The target was the pilus assembly protein PilZ from unclassified Lysobacter, possibly a single domain of it, and the binder was a nanobody; residues in both are counted straight along the chains shown here.

Target sequence: MNLPGAGGARQAIQTLALTTIDEVYAAYMPFVKHGGLFLKTTKRYSLGDPVFLVVTLPSSTERHAVACHVCWYTPARAQESRVEGIGLQFDDTNEAATLRGQIENLLAGRESESPTATL

Starting nanobody, the first parent: QVQLQESGGGLEQAGDSLRLSCAASGLTSGFYLMGWFRQAPGKEREFVAYIVSIGDYTYYTNSVKGRFTISRDNAKNTVYLQMNSLKPEDTAVYYCARTDMPYGRRRPSDYDYWGQGTQVTVSS

Here is the predicted structure of the unmutated complex.
Amino acid sequence: MNLPGAGGARQAIQTLALTTIDEVYAAYMPFVKHGGLFLKTTKRYSLGDPVFLVVTLPSSTERHAVACHVCWYTPARAQESRVEGIGLQFDDTNEAATLRGQIENLLAGRESESPTATL
Amino acid sequence: QVQLQESGGGLEQAGDSLRLSCAASGLTSGFYLMGWFRQAPGKEREFVAYIVSIGDYTYYTNSVKGRFTISRDNAKNTVYLQMNSLKPEDTAVYYCARTDMPYGRRRPSDYDYWGQGTQVTVSS
Repeated sequence: MNLPGAGGARQAIQTLALTTIDEVYAAYMPFVKHGGLFLKTTKRYSLGDPVFLVVTLPSSTERHAVACHVCWYTPARAQESRVEGIGLQFDDTNEAATLRGQIENLLAGRESESPTATL
Repeated sequence: QVQLQESGGGLEQAGDSLRLSCAASGLTSGFYLMGWFRQAPGKEREFVAYIVSIGDYTYYTNSVKGRFTISRDNAKNTVYLQMNSLKPEDTAVYYCARTDMPYGRRRPSDYDYWGQGTQVTVSS
């Protein structure tokens, strides 16, 4: 019996270089629990797939290595010119919280977005 | 396939309220963003607000915060823009738009489907 995902799960490694604040804003998904980033890719994924993401932010040489999983999938469509991609939800880790904080700091000086649910 | 139809535009006086509707048909299930844009005479189309299909997350351009509210009614496949405390600078053709991409949310080029627009005119 084959047990896919057990300990030796095929975790894709993806890279995302964000070189401008506009690129950070466009890719950042503040509405996703723990935060997330959208990655343009033609590679096939399923919702829930683990992805290890290496991110670089504008004006920094630091590489942020964060565990994610696929939470959003946008397939290519013949009638549309949009590129296929995936939304990656950050896992609840210290590395992801650090990256999210840096992203939100980068965006705060321009025009920040807030969730609507504040109770 | 996706079709959007705005309604509810009209002539109002400053300080009045107006609610715009965007009825959608031909929808596929899944995640989406719905946005409102506006285009004043002689100006480029500009972002007003968006709503995400999950969690009811919303975002507004600064000039409308506190005055406008975007909302949705899933049973009617309709998105609304409640416009309170209208000002003459709110005069524009208002467009609703939709995308199933979460990449970029505030530029017209980020949206795949558009309605034909509804005119809002606010006199002083």

Every structure and every outcome I describe came from a structure prediction model; none of the binding was measured in an assay.

The first mutant carried a single change, p.Tyr103Asp. In the parent, Tyr103 sat in the third CDR loop and lay against the target's Ala26 and Ala27 on a helix and Phe38 and Lys40 on a strand. p.Tyr103Asp and predicted binding to the target: sharply downward. The model could no longer place the complex with confidence, so there were no new contacts to read. The likely reason is that a short, charged side chain could not replace the broad aromatic surface of tyrosine. The parent stayed as it was.

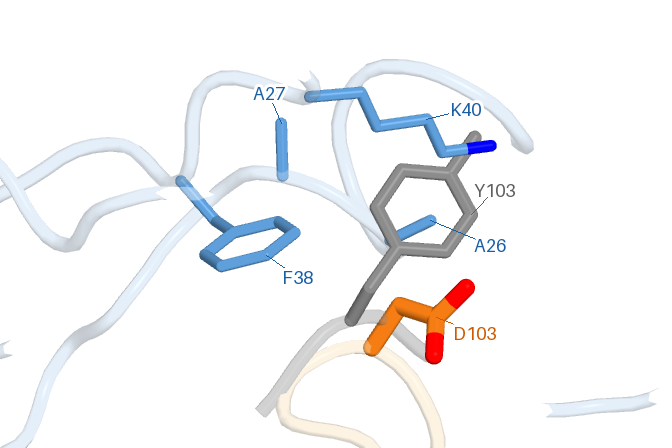
Close-up of p.Tyr103Asp, with the old side chain in gray, the new one in orange, and the target's Ala26, Ala27, Phe38 and Lys40 in blue. The close-ups each come from a single predicted structure, whose polar contacts are dashed; the discussion ignores those that don't recur across predictions.

The second mutant paired p.Tyr103Asp with p.Ser109Tyr, farther along the same loop. Ser109 had used its backbone to hydrogen-bond with the target's Arg82, while Tyr103 made the contacts I just described. For the binder carrying both changes, association with the target was predicted to be strongly disfavored relative to the parent. Again no trustworthy placement came out. The aspartate had done as badly alone, so all we learned about Tyr109 is that it did not rescue the loop. The parent was kept.

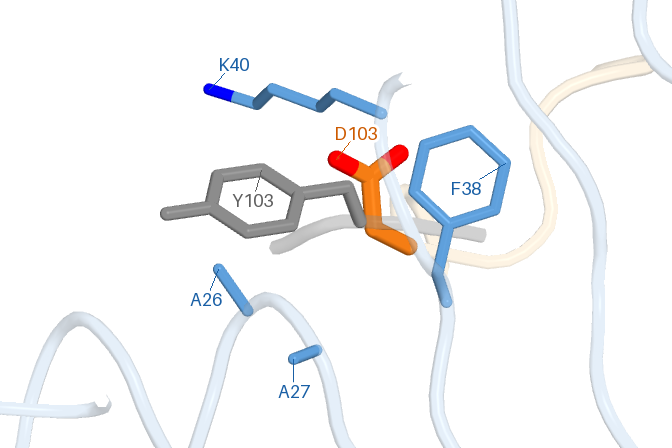
Close-up of p.Tyr103Asp in the mutant that also carried p.Ser109Tyr, with the target's Ala26, Ala27, Phe38 and Lys40.

Next came p.Arg105Val, also in the third loop. The arginine side chain hydrogen-bonded to the backbone of the target's Tyr25 and Tyr28, lay against Phe31, and formed a salt bridge with Glu113. There was reason to expect that p.Arg105Val would make binding to the target much weaker. The model offered no reliable position for Val105. Valine is neutral and its side chain cannot hydrogen-bond, which probably explains the loss. We went on with the same parent.

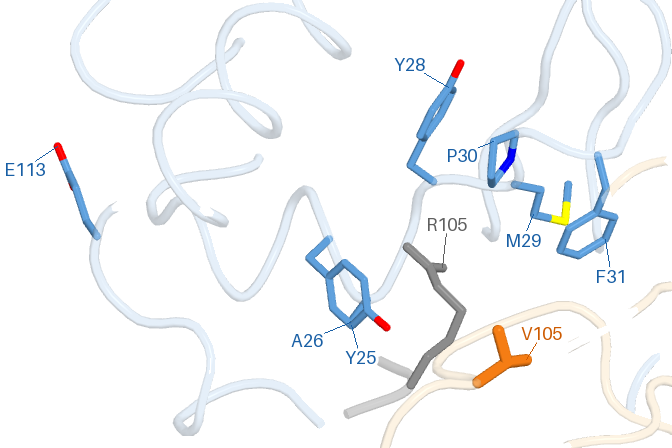
Close-up of p.Arg105Val, with the target's Tyr25, Ala26, Tyr28, Met29, Pro30, Phe31 and Glu113.

The fourth mutant tested p.Asp100Gln, near the start of that loop. Asp100 hydrogen-bonded through its backbone to the target's Trp72 and Thr74, and its side chain formed a salt bridge with Arg77. Once p.Asp100Gln was made, the interaction with the target was predicted to be undermined, though less drastically than in the three mutants before it. The modelled interface was too uncertain to show what Gln100 touched. Glutamine carries no charge, so the salt bridge to Arg77 could not have survived, and that may be the cause. The parent did not change.

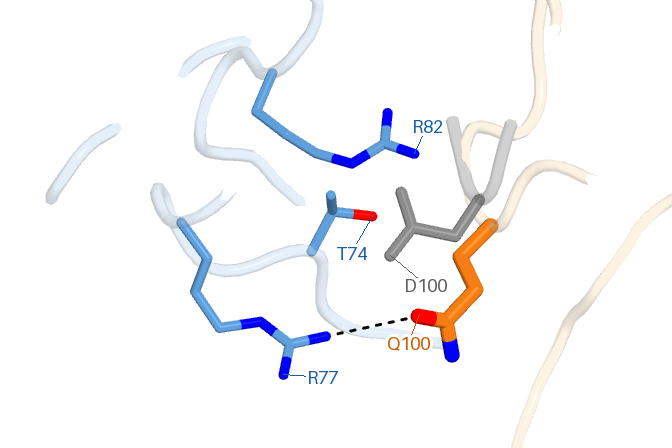
Close-up of p.Asp100Gln, with the target's Thr74, Arg77 and Arg82.

Then two changes went in together: p.Phe31Asn in the first CDR loop and p.Met101Gly in the third. Phe31 had rested on the target's Trp72, and Met101 had covered Phe38, Thr74 and Arg82. The double variant behaved, in the prediction, as a greatly improved binder. Asn31 stayed against Trp72 and its side chain gained a hydrogen bond to the backbone of Cys71. Gly101 only grazed Trp72 and Thr74, while the binder's Leu33 and Val52 now reached Trp72. Perhaps the smaller residues let the neighbors settle closer, but we cannot say which change mattered more. Both were carried forward, and this became the new parent.

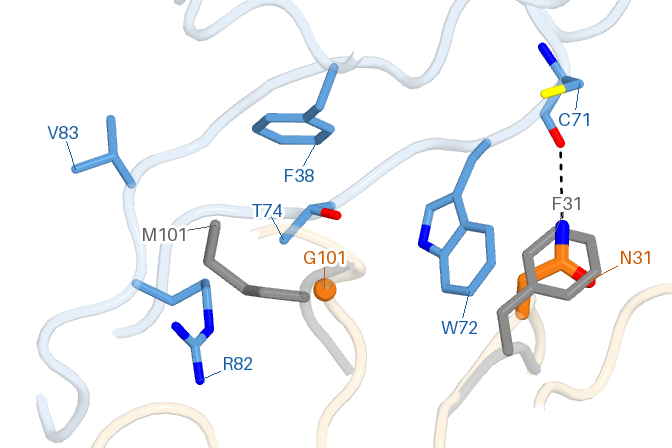
Close-up of p.Phe31Asn and p.Met101Gly, with the target's Phe38, Cys71, Trp72, Thr74, Arg82 and Val83.

On that parent we made p.Tyr32Arg and p.Pro102Tyr. Tyr32, in the first loop, made only slight contact with the target's Trp72. Pro102, in the third, was tucked against Met29, Phe38 and Trp72. Together, these changes appeared to impair predicted binding to the target severely. No dependable arrangement emerged for either new residue. One possibility is that tyrosine was too large for the space proline had filled, but the arginine was never tested apart from it. Neither change was kept.

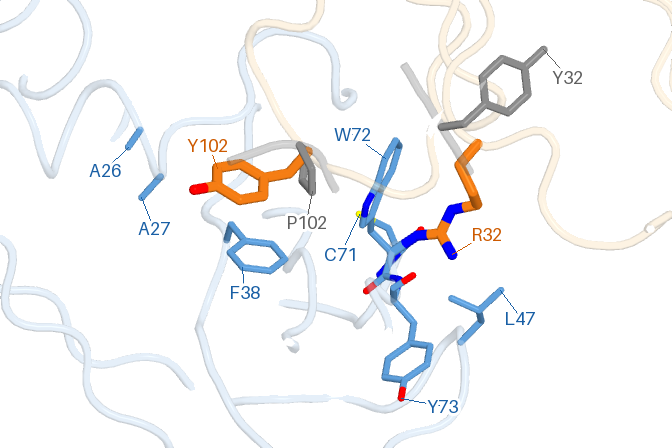
Close-up of p.Tyr32Arg and p.Pro102Tyr, with the target's Ala26, Ala27, Phe38, Leu47, Cys71, Trp72 and Tyr73.

The next pair was p.Thr28Trp in the first loop and p.Tyr50Val in the second. Thr28 had no lasting contact with the target, and Tyr50 just brushed Glu113. p.Thr28Trp with p.Tyr50Val and predicted binding to the target: sharply downward. The model lost its confident placement of the binder. Such thin contacts in the parent do not explain so large a drop, and we cannot divide the blame. The parent stood.

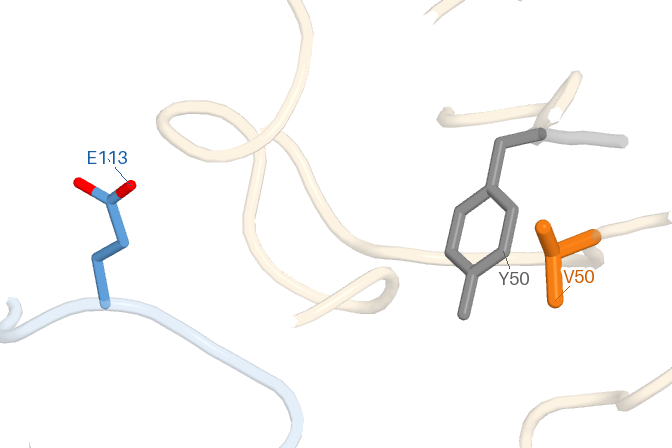
Close-up of p.Tyr50Val, with the target's Glu113.

The eighth mutant combined p.Tyr32Met with p.Tyr113Gln. Tyr32 still touched the target's Trp72 only lightly, while Tyr113, near the end of the third loop, hydrogen-bonded to Arg77. For the binder carrying these changes, association with the target was predicted to be disfavored relative to the parent. Met32 kept the same light touch on Trp72. Gln113 made only weak contact with Arg77 and Gln79, and the binder's own Arg98 came close to Arg77. Losing the hydrogen bond and bringing two positive charges together plausibly hurt. The parent remained in place.

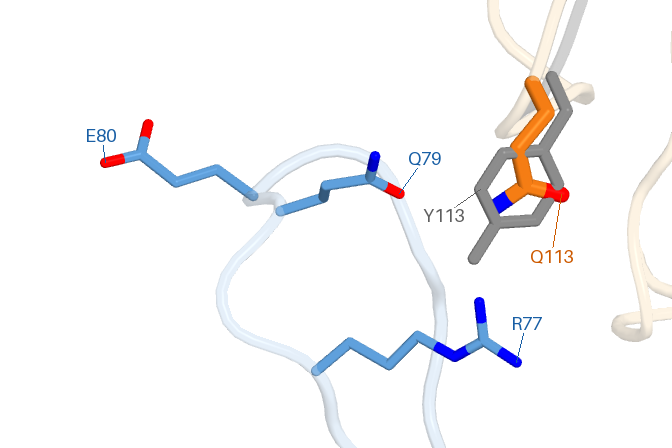
Close-up of p.Tyr113Gln, with the target's Arg77, Gln79 and Glu80.

In the ninth, p.Thr99Val and p.Arg106Gly were both in the third loop. Thr99 had no steady partner on the target, whereas Arg106 formed a salt bridge with Glu113. There was reason to expect that this pair would make binding to the target much weaker. The whole predicted pose shifted. Val99 skimmed Arg82 and Gly106 skimmed Tyr25. Tyr103 moved onto Arg82 and Arg105 onto Tyr25, while Asn31 lost its bond to Cys71 and Asp100 its backbone bonds to Trp72 and Thr74. Glycine has no charge to offer Glu113, a likely part of the trouble, though Val99 may have contributed. We returned to the parent.

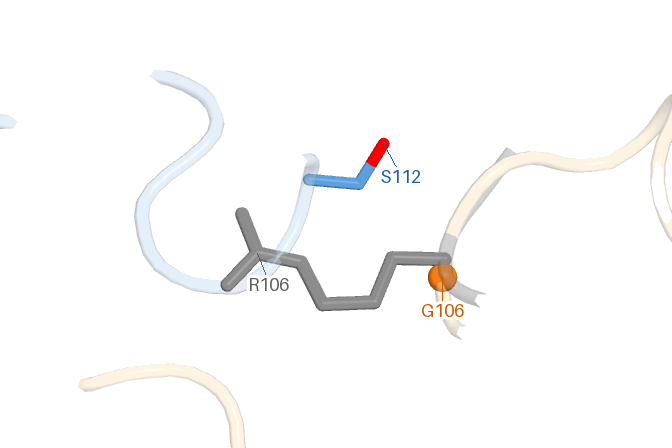
Close-up of p.Arg106Gly, with the old binder laid onto the new pose and the target's Ser112 drawn.

A single change followed, p.Asp110Trp, late in the third loop. In this parent Asp110 had no steady contact with the target. Once p.Asp110Trp was made, the interaction with the target was predicted to be undermined. Trp110 did gain a backbone hydrogen bond to Arg82, and Thr28 met Arg77 while Ile54 and Pro102 met Phe31. Against that, Leu33 came away from Trp72, and Tyr103 came away from Ala27 and Lys40. The bulk of tryptophan may have pushed the loop out of place. The change was dropped.

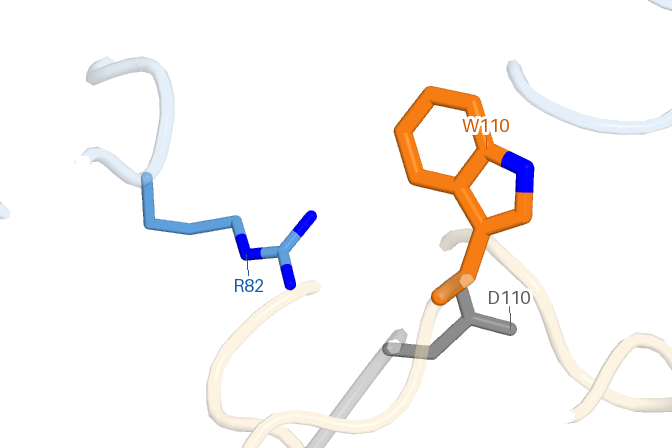
Close-up of p.Asp110Trp, with the target's Arg82.

Position 110 came up again in p.Asp110Tyr, this time alongside p.Leu33Pro. Leu33, in the first loop, lay on the target's Trp72; Asp110 was still without a regular partner. The double variant behaved, in the prediction, as a badly compromised binder. The model gave no settled view of either residue at the interface. Proline stiffens a backbone and may have disturbed the first loop, but the tyrosine could equally have played a part. The parent was unchanged.

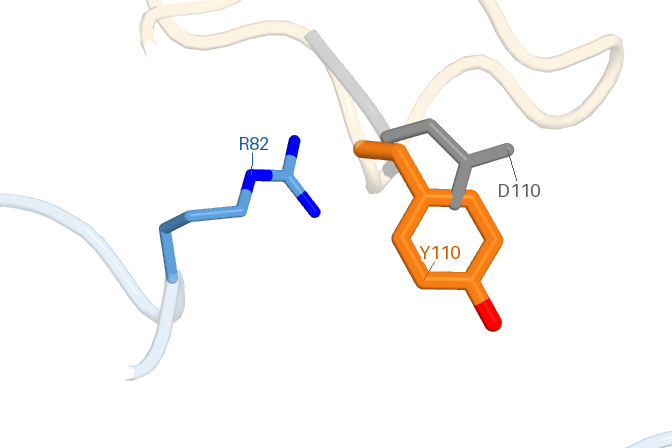
Close-up of p.Asp110Tyr, with the variant laid onto the earlier design's pose and the target's Arg82 drawn.

Next were p.Tyr50Phe and p.Tyr111Met. Tyr50 had its faint contact with the target's Glu113, and Tyr111, in the third loop, had a similarly faint one with Arg82. Together they appeared to impair predicted binding to the target severely. No confident complex was recovered. Phenylalanine differs from tyrosine only by a hydroxyl group, yet the contacts in the parent explain neither the size of the loss nor which change caused it. Both were set aside.

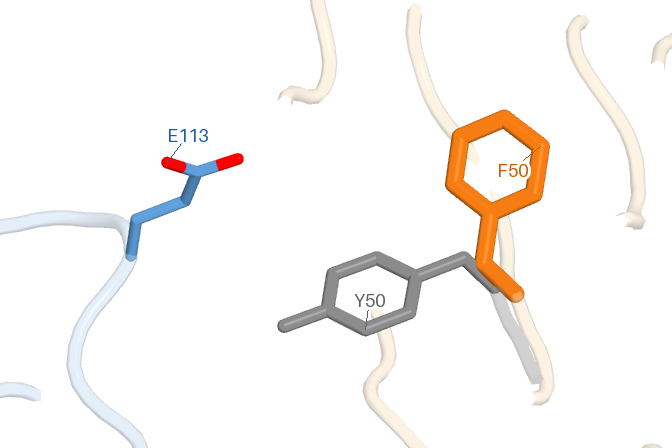
Close-up of p.Tyr50Phe, with the variant laid onto the earlier design's pose and the target's Glu113 drawn.

The thirteenth mutant carried p.Tyr57Phe in the second loop and p.Pro102Ile in the third. Tyr57 lay against the target's Phe31 and Pro115, and Pro102 against Met29, Phe38 and Trp72. p.Tyr57Phe with p.Pro102Ile and predicted binding to the target: downward. Phe57 held Phe31 but lost Pro115. Ile102 held Phe38 and Trp72 and traded Met29 for Phe31. Ile54 also reached Phe31 and Asp100 reached Pro75, while Leu33 left Trp72 and Tyr59 left Glu113. Isoleucine's different shape may have disturbed the packing, but the pair was not separated. The parent held.

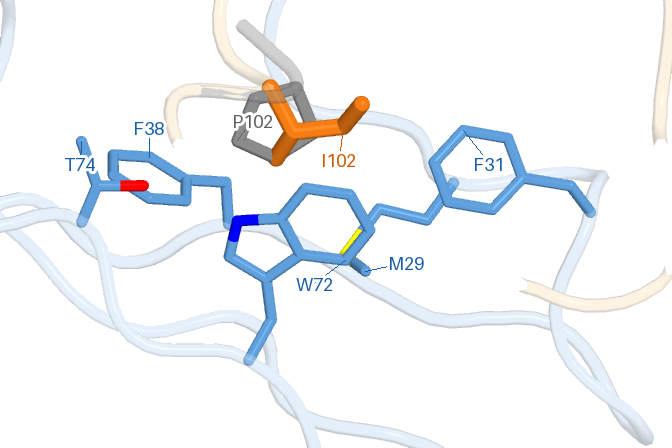
Close-up of p.Pro102Ile, with the target's Met29, Phe31, Phe38, Trp72 and Thr74.

We then returned to position 99 with p.Thr99Ser alone. Thr99 still had no steady contact with the target. For the binder carrying p.Thr99Ser, association with the target was predicted to be favored over the parent. Ser99 hydrogen-bonded to Arg82, Tyr103 to Lys40, and Ile54 came against Phe31. There were losses too: Asn31 gave up its bond to Cys71, Leu33 left Trp72, and Pro102 left Met29. Serine keeps the hydroxyl but is smaller, which may have helped it meet Arg82. This change was carried forward into a new parent.

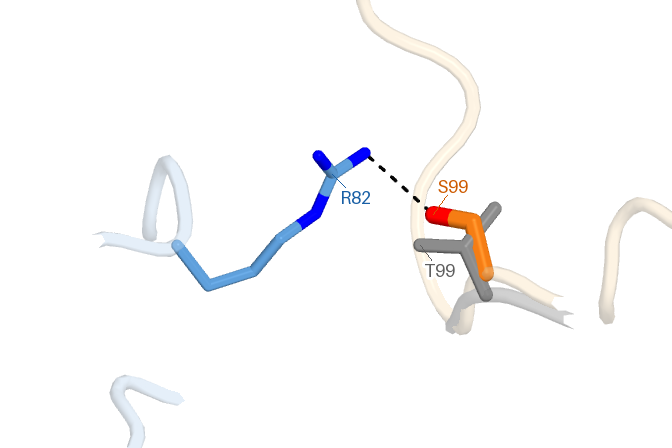
Close-up of p.Thr99Ser, with the target's Arg82.

On this parent we tried p.Asn31His with p.Pro102Met. Asn31 still rested on the target's Trp72, and Pro102 on Phe38 and Trp72. There was reason to expect that these changes would make binding to the target much weaker. The pose shifted. His31 stayed on Trp72, while Met102 touched Phe31 and Trp72 but no longer Phe38. Methionine is longer and more flexible than proline and may have held that corner less firmly, though histidine could share the blame. The parent was retained.

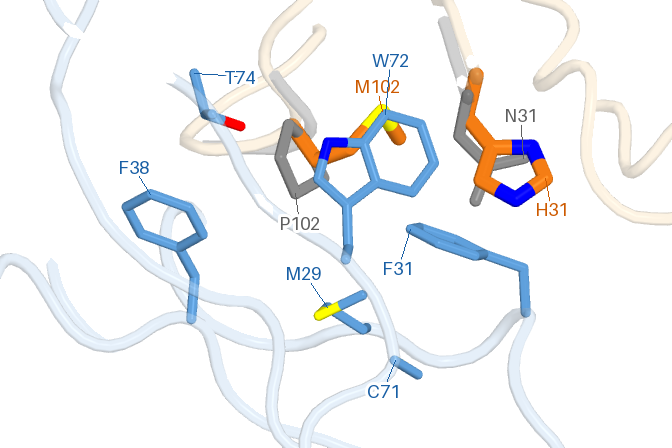
Close-up of p.Asn31His and p.Pro102Met, with the target's Met29, Phe31, Phe38, Cys71, Trp72 and Thr74.

The sixteenth mutant joined p.Ile54Met in the second loop with p.Asp112Gly in the third. Ile54 lay on the target's Phe31, Val32 and Trp72; Asp112 packed against Arg82 and formed a salt bridge with it. Once both changes were made, the interaction with the target was predicted to be strengthened. Met54 kept Phe31 and Val32 and exchanged Trp72 for Cys71. Gly112 gave up the salt bridge but hydrogen-bonded through its backbone to Glu80. Thr28 bonded to Arg77 and Tyr113 packed on Gln79, though Tyr113 lost its bond to Arg77, Tyr57 left Pro30, and Asp100 came near the like-charged Glu80. Removing one negative charge beside Glu80 may have helped, but the two changes were not tested apart. Both went into the new parent.

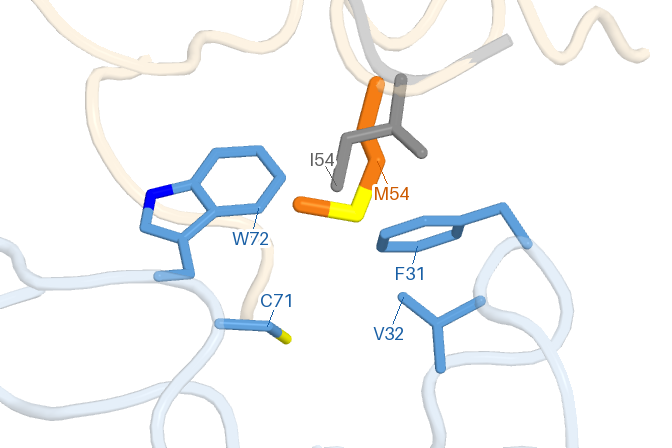
Close-up of p.Ile54Met, with the target's Phe31, Val32, Cys71 and Trp72.

Then Tyr103 was tested again, with p.Tyr103Trp. The tyrosine still covered the target's Ala26, Ala27, Phe38 and Lys40. Variant p.Tyr103Trp behaved, in the prediction, as a compromised binder. Trp103 kept all four contacts and added Val83, so the contacts alone do not account for the decline. Tryptophan may simply have been too large to fit there comfortably. Tyrosine stayed.

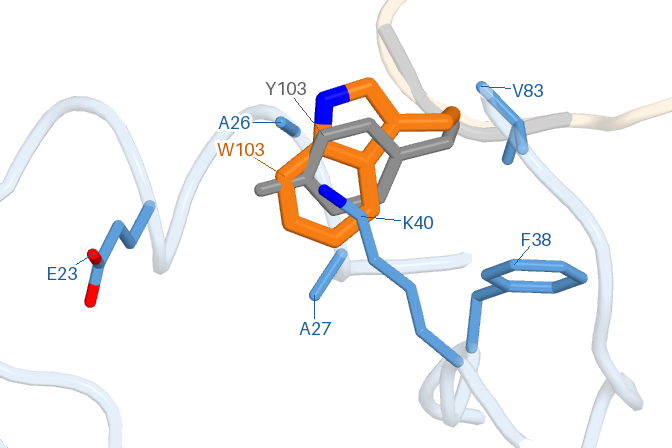
Close-up of p.Tyr103Trp, with the target's Glu23, Ala26, Ala27, Phe38, Lys40 and Val83.

The next mutant carried p.Arg105Lys and p.Tyr111Leu. Arg105's side chain hydrogen-bonded to the backbone of the target's Tyr25 and Tyr28, and Tyr111 lightly touched Glu80 and Arg82. The pair appeared to impair predicted binding to the target severely. No firm placement was found for either residue. Lysine keeps the positive charge but has fewer hydrogen-bonding groups than arginine, a plausible cause, with the leucine's share unknown. The parent stayed, and it was the best design of the run, predicted to bind far better than the starting nanobody. It carried p.Phe31Asn, p.Ile54Met, p.Thr99Ser, p.Met101Gly and p.Asp112Gly.

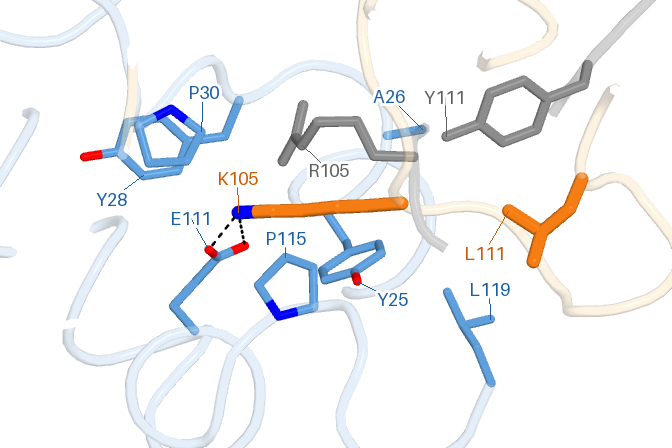
Close-up of p.Arg105Lys and p.Tyr111Leu, with the target's Tyr25, Ala26, Tyr28, Pro30, Glu111, Pro115 and Leu119.

Final nanobody: QVQLQESGGGLEQAGDSLRLSCAASGLTSGNYLMGWFRQAPGKEREFVAYIVSMGDYTYYTNSVKGRFTISRDNAKNTVYLQMNSLKPEDTAVYYCARSDGPYGRRRPSDYGYWGQGTQVTVSS

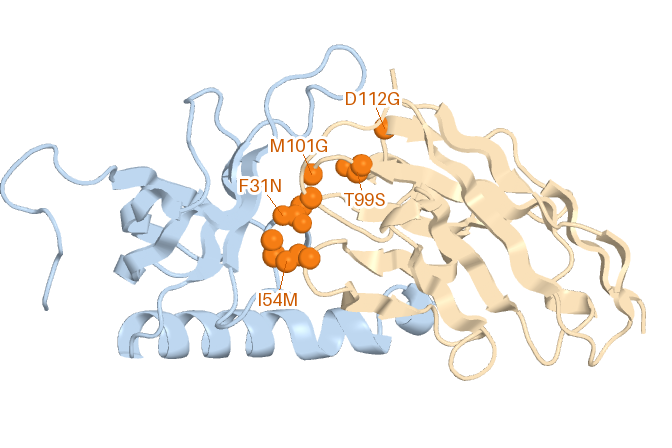
The whole final complex, with the target in pale blue, the binder in pale orange, and the side chains that differ from the start as orange spheres.

So what did this target want from a binder? The predictions favored a third loop that carried most of the interface. At 103 they favored tyrosine, an aromatic of middling size over Ala26, Ala27, Phe38 and Lys40: aspartate was far worse and tryptophan worse. At 105 they favored arginine, reaching the backbone of Tyr25 and Tyr28. Valine failed alone, and lysine failed alongside another change. At 100 they favored a negative charge facing Arg77.

Compact proline looked best at 102, against Phe31, Phe38 and Trp72, since tyrosine, isoleucine and methionine all lost ground, though always with a partner change. Serine at 99 was the clearest small gain in polarity without bulk. Large aromatics at 110 were best avoided: tryptophan did worse alone, and tyrosine did far worse beside a proline at 33. Arginine at 106 also seemed worth keeping, but its only replacement, glycine, came with a second change.

In the first two loops, the predictions favored asparagine at 31 on Trp72 and methionine at 54 on Phe31, with glycine at 101 and 112 in the third loop. Those gains came in pairs, so their separate shares remain open. Tyrosine at 50 was safest left alone, although both tests of it were paired and its few contacts never explained why.